Researcher: The target is the antitoxin VbhA domain-containing protein, or one domain of it: MYANHEYKSSGIFLDKDIDIVKTAYEAVVSGERDPALSRADVARYVLKMYDRGVVNPSKLQQLAALYFRTKLRVG

The starting binder is a nanobody, numbered sequentially: EVKLVESGGGLVQPGGSLRLSCAASGSISIFDIIGWYRQTPGKQRDLVADIELGLFNLYGDSVKGRFTISRDNTKNTVYLQMNSLKPEDTAVYYCYGVDSSNREYWGQGTQVTVSS

Predicted starting complex, target first:
């Protein structure tokens, strides 16, 4: 039973949720050297995918890294 | 237009502590990122610490374990608690924020000088 379908706001994330999101964010930012990379965009994307159910740490990190490395267009 | 104003800088001895404040003229909830950069003469601005999405904090490698960022939403203020200060922490400290449209906001800076 996954709890990520619940609305999370105002810092009500569990510590493990925060760790997963932060770790994926850091992996993307440290692995990308493009000076045009917006850290805010990375943070928003990682959180968005986590909220949509991508909660496995390895899958979230791989998805986010691929998205920003290839600049996939998700309109 | 929201403005950011730093305060709390000054002269302090090595090993000392300072607390910087960054007051926003409006709600700090508009910022997806809010925090601190610092700059020494002749160098680019370096990340010191920031709060991401109100969810997690980041710190520069050289300040981890010594500096703590926090926010008070009722006062629309972000704080930087700086402990165990070293001469290499001497810099102008800038508050900065990034809103949901990726617009950047910078304060005017506050000088921190760590010297005996």
């Amino acid at each position: 039973m996954y709890a990520n379908h619940e609305y999370k706001s105002s810092g009500i994330f569990l510590d493990k949720d925060i760790d997963i999101v932060k770790t994926a964010y850091e992996a993307v930012v440290s692995g990308e050297r493009d000076p045009a990379l917006s850290r805010a965009d990375v943070a928003r994307y990682v959180l968005k995918m986590y909220d949509r159910g991508v909660v496995n740490p390895s899958k979230l990190q791989q998805l986010a890294a691929l998205y920003f490395r290839t600049k996939l267009r998700v309109g | 237009e929201v403005k950011l104003v730093e305060s709390g800088g000054g002269l302090v001895q090595p090993g000392g502590s300072l607390r910087l404040s960054c007051a926003a003229s409006g709600s700090i909830s508009i910022f997806d990122i809010i925090g601190w950069y610092r700059q020494t003469p002749g160098k680019q601005r370096d990340l010191v610490a920031d709060i991401e999405l109100g969810l997690f904090n980041l710190y520069g490698d050289s300040v981890k374990g010594r500096f703590t960022i926090s926010r008070d939403n009722t006062k629309n203020t972000v704080y930087l608690q700086m402990n165990s200060l070293k001469p290499e922490d001497t810099a102008v400290y800038y508050c900065y924020g990034v809103d949901s449209s990726n617009r950047e906001y910078w304060g005017q800076g506050t000088q921190v000088t760590v010297s005996s």

Modeller: Every structure and outcome here is a computed prediction, untested by experiment.

Researcher: Is predicted binding up, down or flat after S100->Q in the binder?

Modeller: Flat, so the starting sequence remains the working design. Serine at this CDR3 position only grazes the target's R44, and glutamine does the same. The binder's N102 gains a hydrogen bond to the target's S38, with no evident benefit.

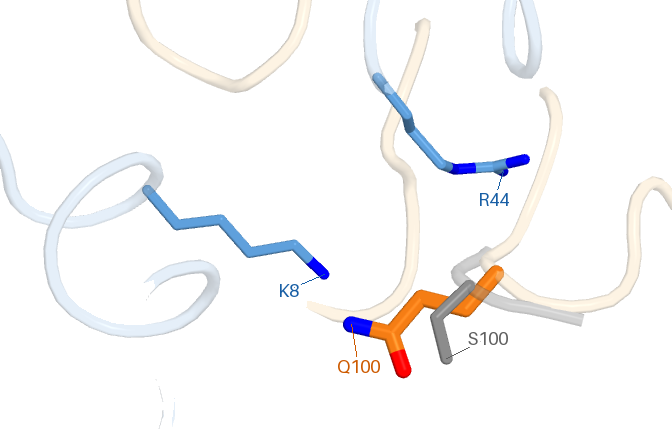
S100->Q beside the target's K8 and R44, with the old side chain gray, the new one orange and target residues blue. The close-ups each come from a single predicted structure, whose polar contacts are dashed; the discussion ignores those that don't recur across predictions.

Researcher: With L58->V, would the modelled complex be more or less stable?

Modeller: More stable, and this mutant becomes the working design. Leucine in CDR2 packs against the target's Y25 and E26, whereas the shorter valine just brushes Y25. Reduced contact doesn't explain a gain, though a smaller side chain may let its neighbours settle better.

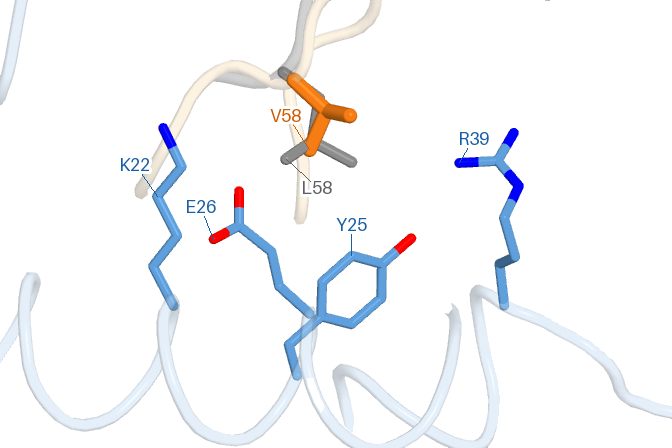
L58->V with the target's K22, Y25, E26 and R39.

Researcher: Does S100->Y strengthen the predicted hold on the target?

Modeller: No, it gets far weaker. Serine makes only glancing contact with the target's R44, yet with tyrosine there is no reliable placement of the binder. Since glutamine is tolerated, the large, rigid ring may be the difficulty.

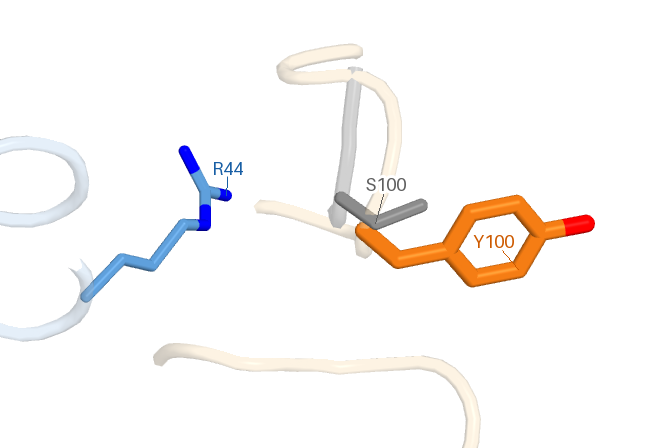
S100->Y with the target's R44.

Researcher: What is the net effect of N102->L?

Modeller: A large loss in predicted binding. The asparagine in CDR3 hydrogen-bonds to the target's D41 and R44, and the mutant has no dependable pose. Leucine is similar in size, but its side chain can neither donate nor accept hydrogen bonds, which probably suits this charged patch poorly.

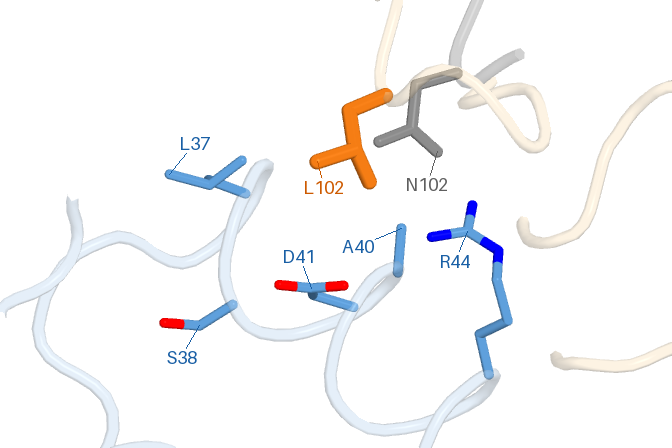
N102->L with the target's S38, A40, D41 and R44.

Researcher: Which way does computed binding move after V58->F?

Modeller: Sharply down. Valine lightly touches the target's Y25, while phenylalanine leaves the binding arrangement uncertain. The order is valine, then leucine, then phenylalanine, which suggests limited room here.

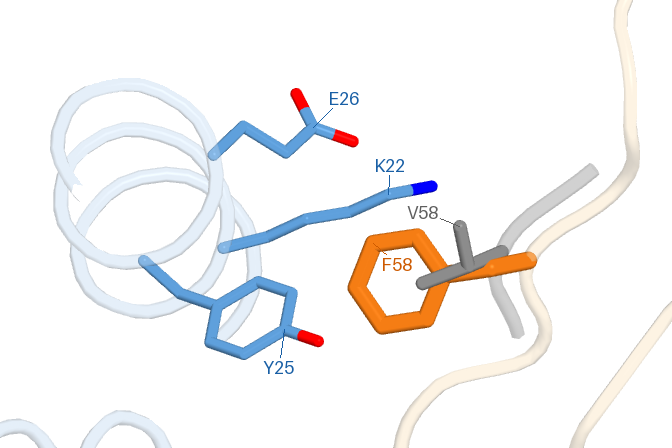
V58->F with the target's K22, Y25 and E26.

Researcher: Would F56->A make the complex more or less stable?

Modeller: Much less stable, by prediction. This CDR2 phenylalanine lies against the target's helix at K22 and Y25, where a ring can cover both the lysine's hydrocarbon stretch and the tyrosine. Alanine yields no trustworthy pose, presumably because a methyl group cannot fill that space.

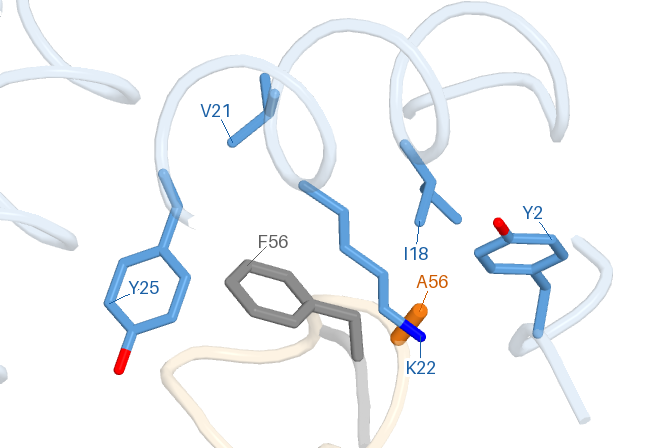
F56->A laid onto the working design's pose, with the target's I18, V21, K22 and Y25.

Researcher: Does V98->I tighten the binder's grip?

Modeller: No, predicted binding is weaker, so valine stays. Both side chains sit in CDR3, marginally in reach of the target's A40 and R44. The extra carbon adds no packing, and the contacts don't account for the decline.

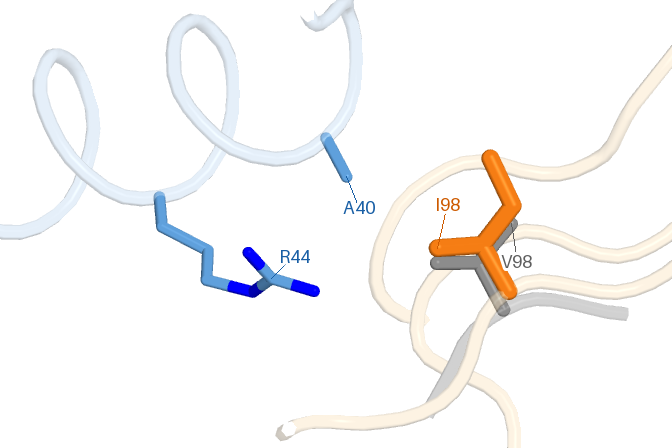
V98->I with the target's A40 and R44.

Researcher: What is the net effect of S100->Q now that the working design carries V58?

Modeller: Essentially none in the prediction, and serine stays. Either residue just skims the target's R44, so a longer polar side chain seems to find nothing useful to hold.

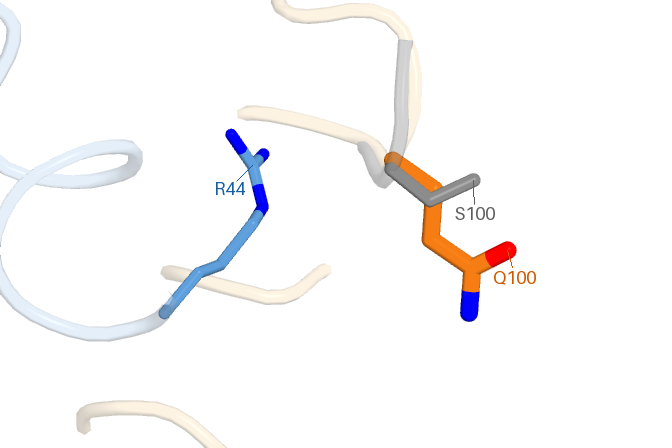
S100->Q in the V58 background, with the target's R44.

Researcher: Up, down or flat after F56->M?

Modeller: Predicted binding is far down. Methionine keeps the packing on the target's K22 and Y25 and adds V21, while the binder's L55 reaches the target's L47. The contacts alone don't explain the loss. A flexible chain may be a poor substitute for a flat, rigid ring, even when it touches more of the target.

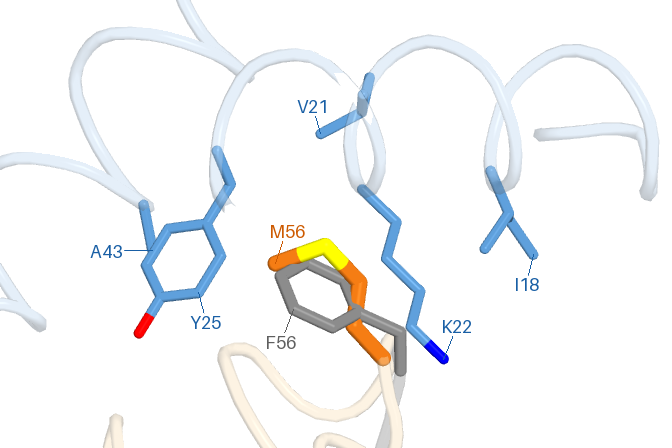
F56->M with the target's I18, V21, K22 and Y25.

Researcher: If D99->W goes in, is the complex more or less stable?

Modeller: It is predicted to be far less stable. D99 in CDR3 makes a backbone hydrogen bond with the target's R44, and with tryptophan no convincing pose emerges. So bulky a residue might disturb the loop's shape.

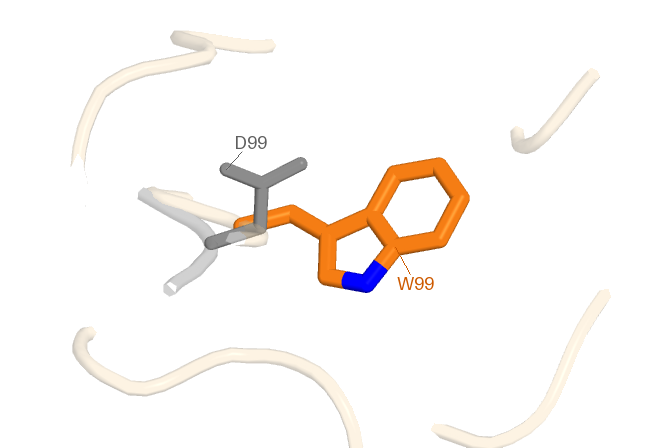
D99->W laid onto the working design's pose, with no target residue close enough to be drawn.

Researcher: Does S100->G strengthen binding?

Modeller: No, predicted binding stays roughly where it is, and the mutation isn't kept. Glycine, like serine, is at the fringe of the target's R44, and the binder's L55 picks up the target's L47. The serine side chain appears dispensable, although this position doesn't accept tyrosine.

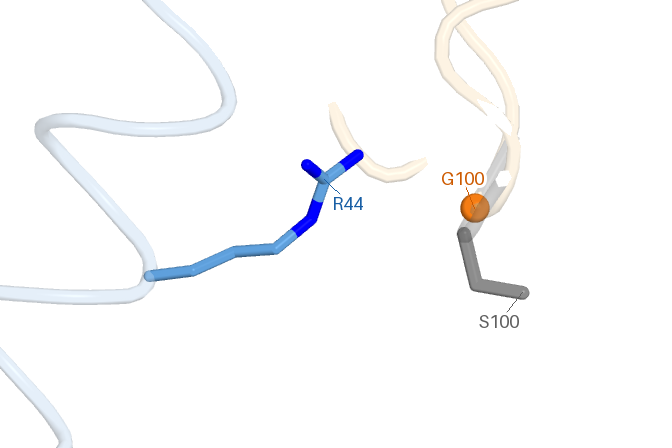
S100->G with the target's R44.

Researcher: What does D99->N do on balance?

Modeller: It has no net effect on modelled binding, so aspartate stays. The backbone hydrogen bond with the target's R44 fades to a light touch. Neither that bond nor the negative charge looks essential, which points to bulk as tryptophan's problem.

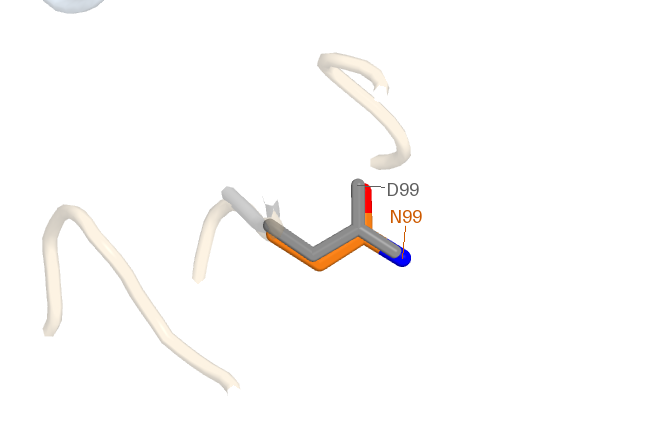
D99->N, with no target residue close enough to be drawn.

Researcher: Does binding rise, fall or hold after L55->W?

Modeller: It falls in the prediction. Leucine in CDR2 rests on the target's hydrophobic F13 and I18. With tryptophan, the binder adopts a different pose and the new ring meets the target's V54 and K59. It may be too large for the original site.

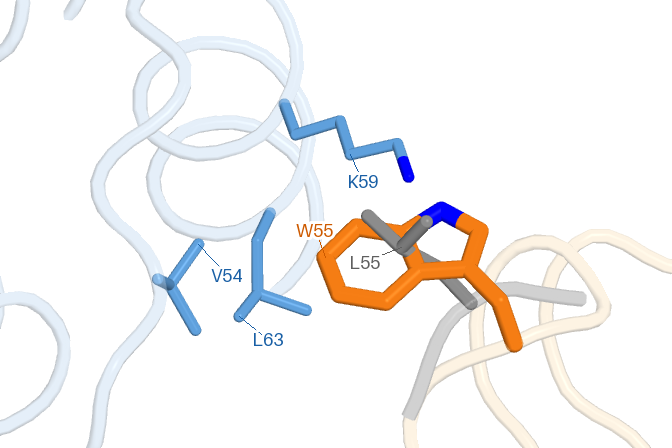
L55->W with the old binder laid onto the new pose, showing the target's V54, K59 and L63.

Researcher: Would L55->M leave the complex more or less stable?

Modeller: Far less stable, as computed. Methionine keeps the target's F13 and trades I18 for L47, which hardly explains such a drop. Both replacements are hydrophobic, so leucine's compact, branched shape may be what matters.

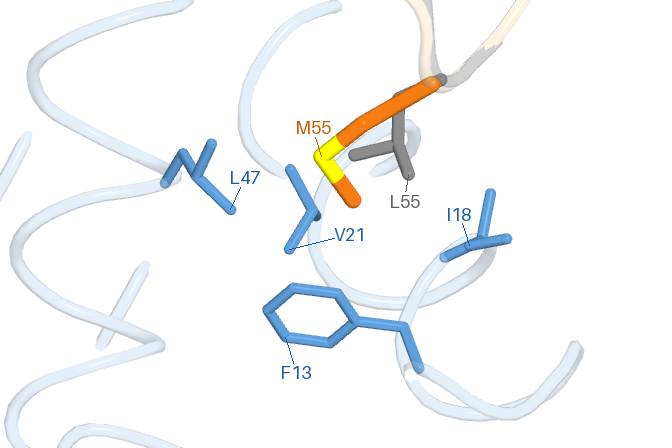
L55->M with the target's F13, I18, V21 and L47.

Researcher: Does F56->D give a firmer hold?

Modeller: No, the predicted hold is much weaker, and the binder's position becomes uncertain. Aspartate could in principle pair with the target's K22, but it gives up the ring's packing on K22 and Y25. This patch seems to need nonpolar cover more than an opposite charge.

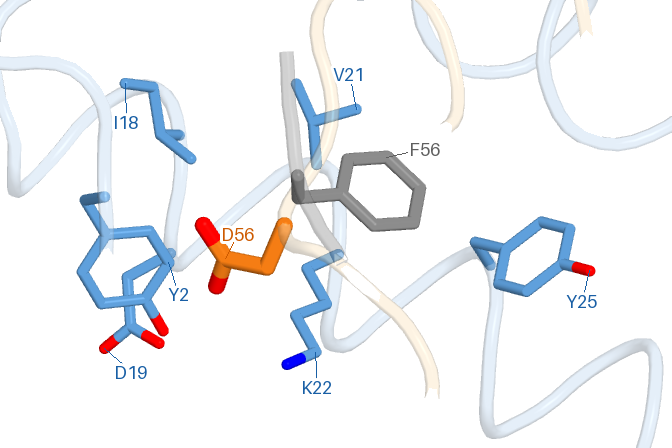
F56->D laid onto the working design's pose, with the target's I18, D19, K22 and Y25.

Researcher: And the net result of F56->Y?

Modeller: A large predicted loss. Tyrosine adds only a hydroxyl to the ring that packs on the target's K22 and Y25, yet no credible pose remains. The hydroxyl may be crowded or buried without a partner. Together, the replacements suggest a close fit to phenylalanine itself.

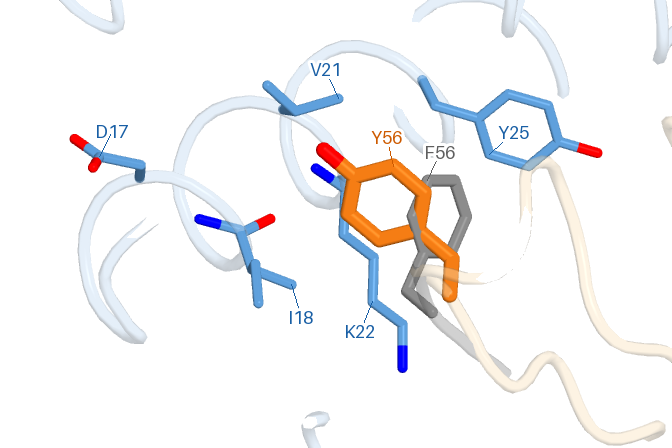
F56->Y laid onto the working design's pose, with the target's I18, V21, K22 and Y25.

Researcher: Is binding up, down or flat after E52->V?

Modeller: Up in the prediction, and this becomes the working design. The CDR2 glutamate forms a salt bridge with the target's R39, and both hydrogen-bonds to and packs on Y25. Valine keeps only the packing. Elsewhere, the binder's L55 shifts from the target's I18 to L47, F56 gains I18, V98 settles on A40, and L53 loses R44. Burying glutamate may cost more than its bonds repay, especially as the binder's D50 already pairs with R39.

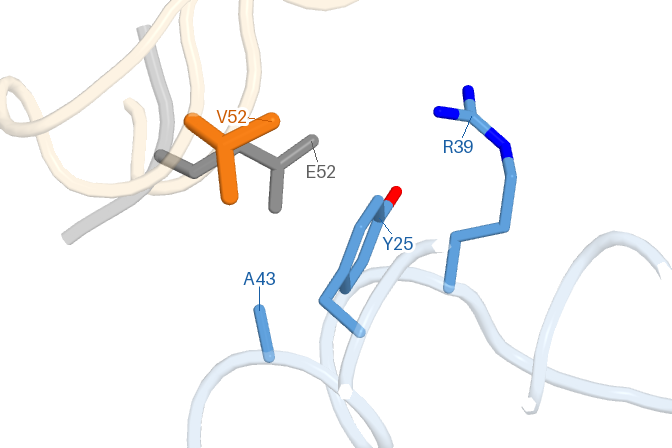
E52->V with the target's Y25, R39 and A43.

Researcher: Would V52->W make the complex more or less stable?

Modeller: Predicted stability drops steeply, so valine stays. It packs on the target's Y25, whereas tryptophan gives no reliable pose. The space probably suits a small nonpolar side chain and cannot take a double ring.

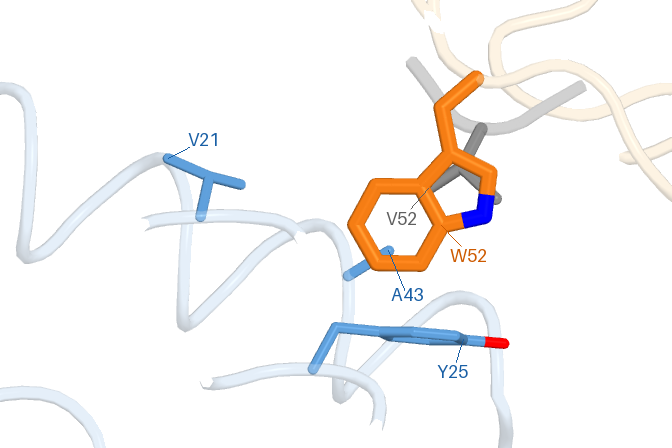
V52->W with the target's V21, Y25 and A43.

Researcher: Which design is best overall?

Modeller: The one carrying E52->V/L58->V. It is predicted to bind far better than the start, with moderate confidence in the interface: EVKLVESGGGLVQPGGSLRLSCAASGSISIFDIIGWYRQTPGKQRDLVADIVLGLFNVYGDSVKGRFTISRDNTKNTVYLQMNSLKPEDTAVYYCYGVDSSNREYWGQGTQVTVSS

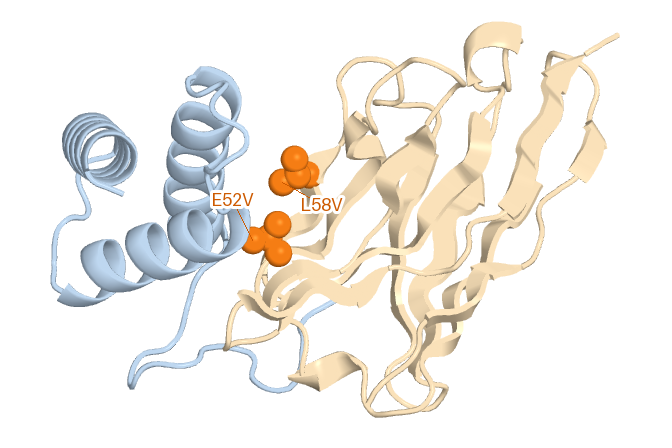
The final complex, with the target pale blue, the binder pale orange and the mutated side chains as orange spheres.

Researcher: What does this target want from a binder?

Modeller: The predictions favor closely fitted hydrophobic packing from CDR2. The binder's F56 covers the target's I18, V21, K22 and Y25, and L55 meets F13 and L47. Every replacement tried at either position fares worse. Small valines suit positions 52 and 58, both against the target's Y25, with V58 also packing on E26 in the final design. V98, on the target's A40, is preferred to isoleucine.

They also favor a polar side chain at 102, where asparagine bonds to the target's D41 and R44. Other contacts persist without being probed by mutation: the binder's D32 pairs with R44, D50 and Y37 engage R39, I33 packs on R39 and A40, L53 packs on A43 and L47, and N57 makes a backbone hydrogen bond with K22.

Positions 99 and 100 tolerate modest changes without gain. The predictions argue against large aromatics at 52, 55, 58, 99 and 100, and against assuming that an extra contact or a salt bridge always helps.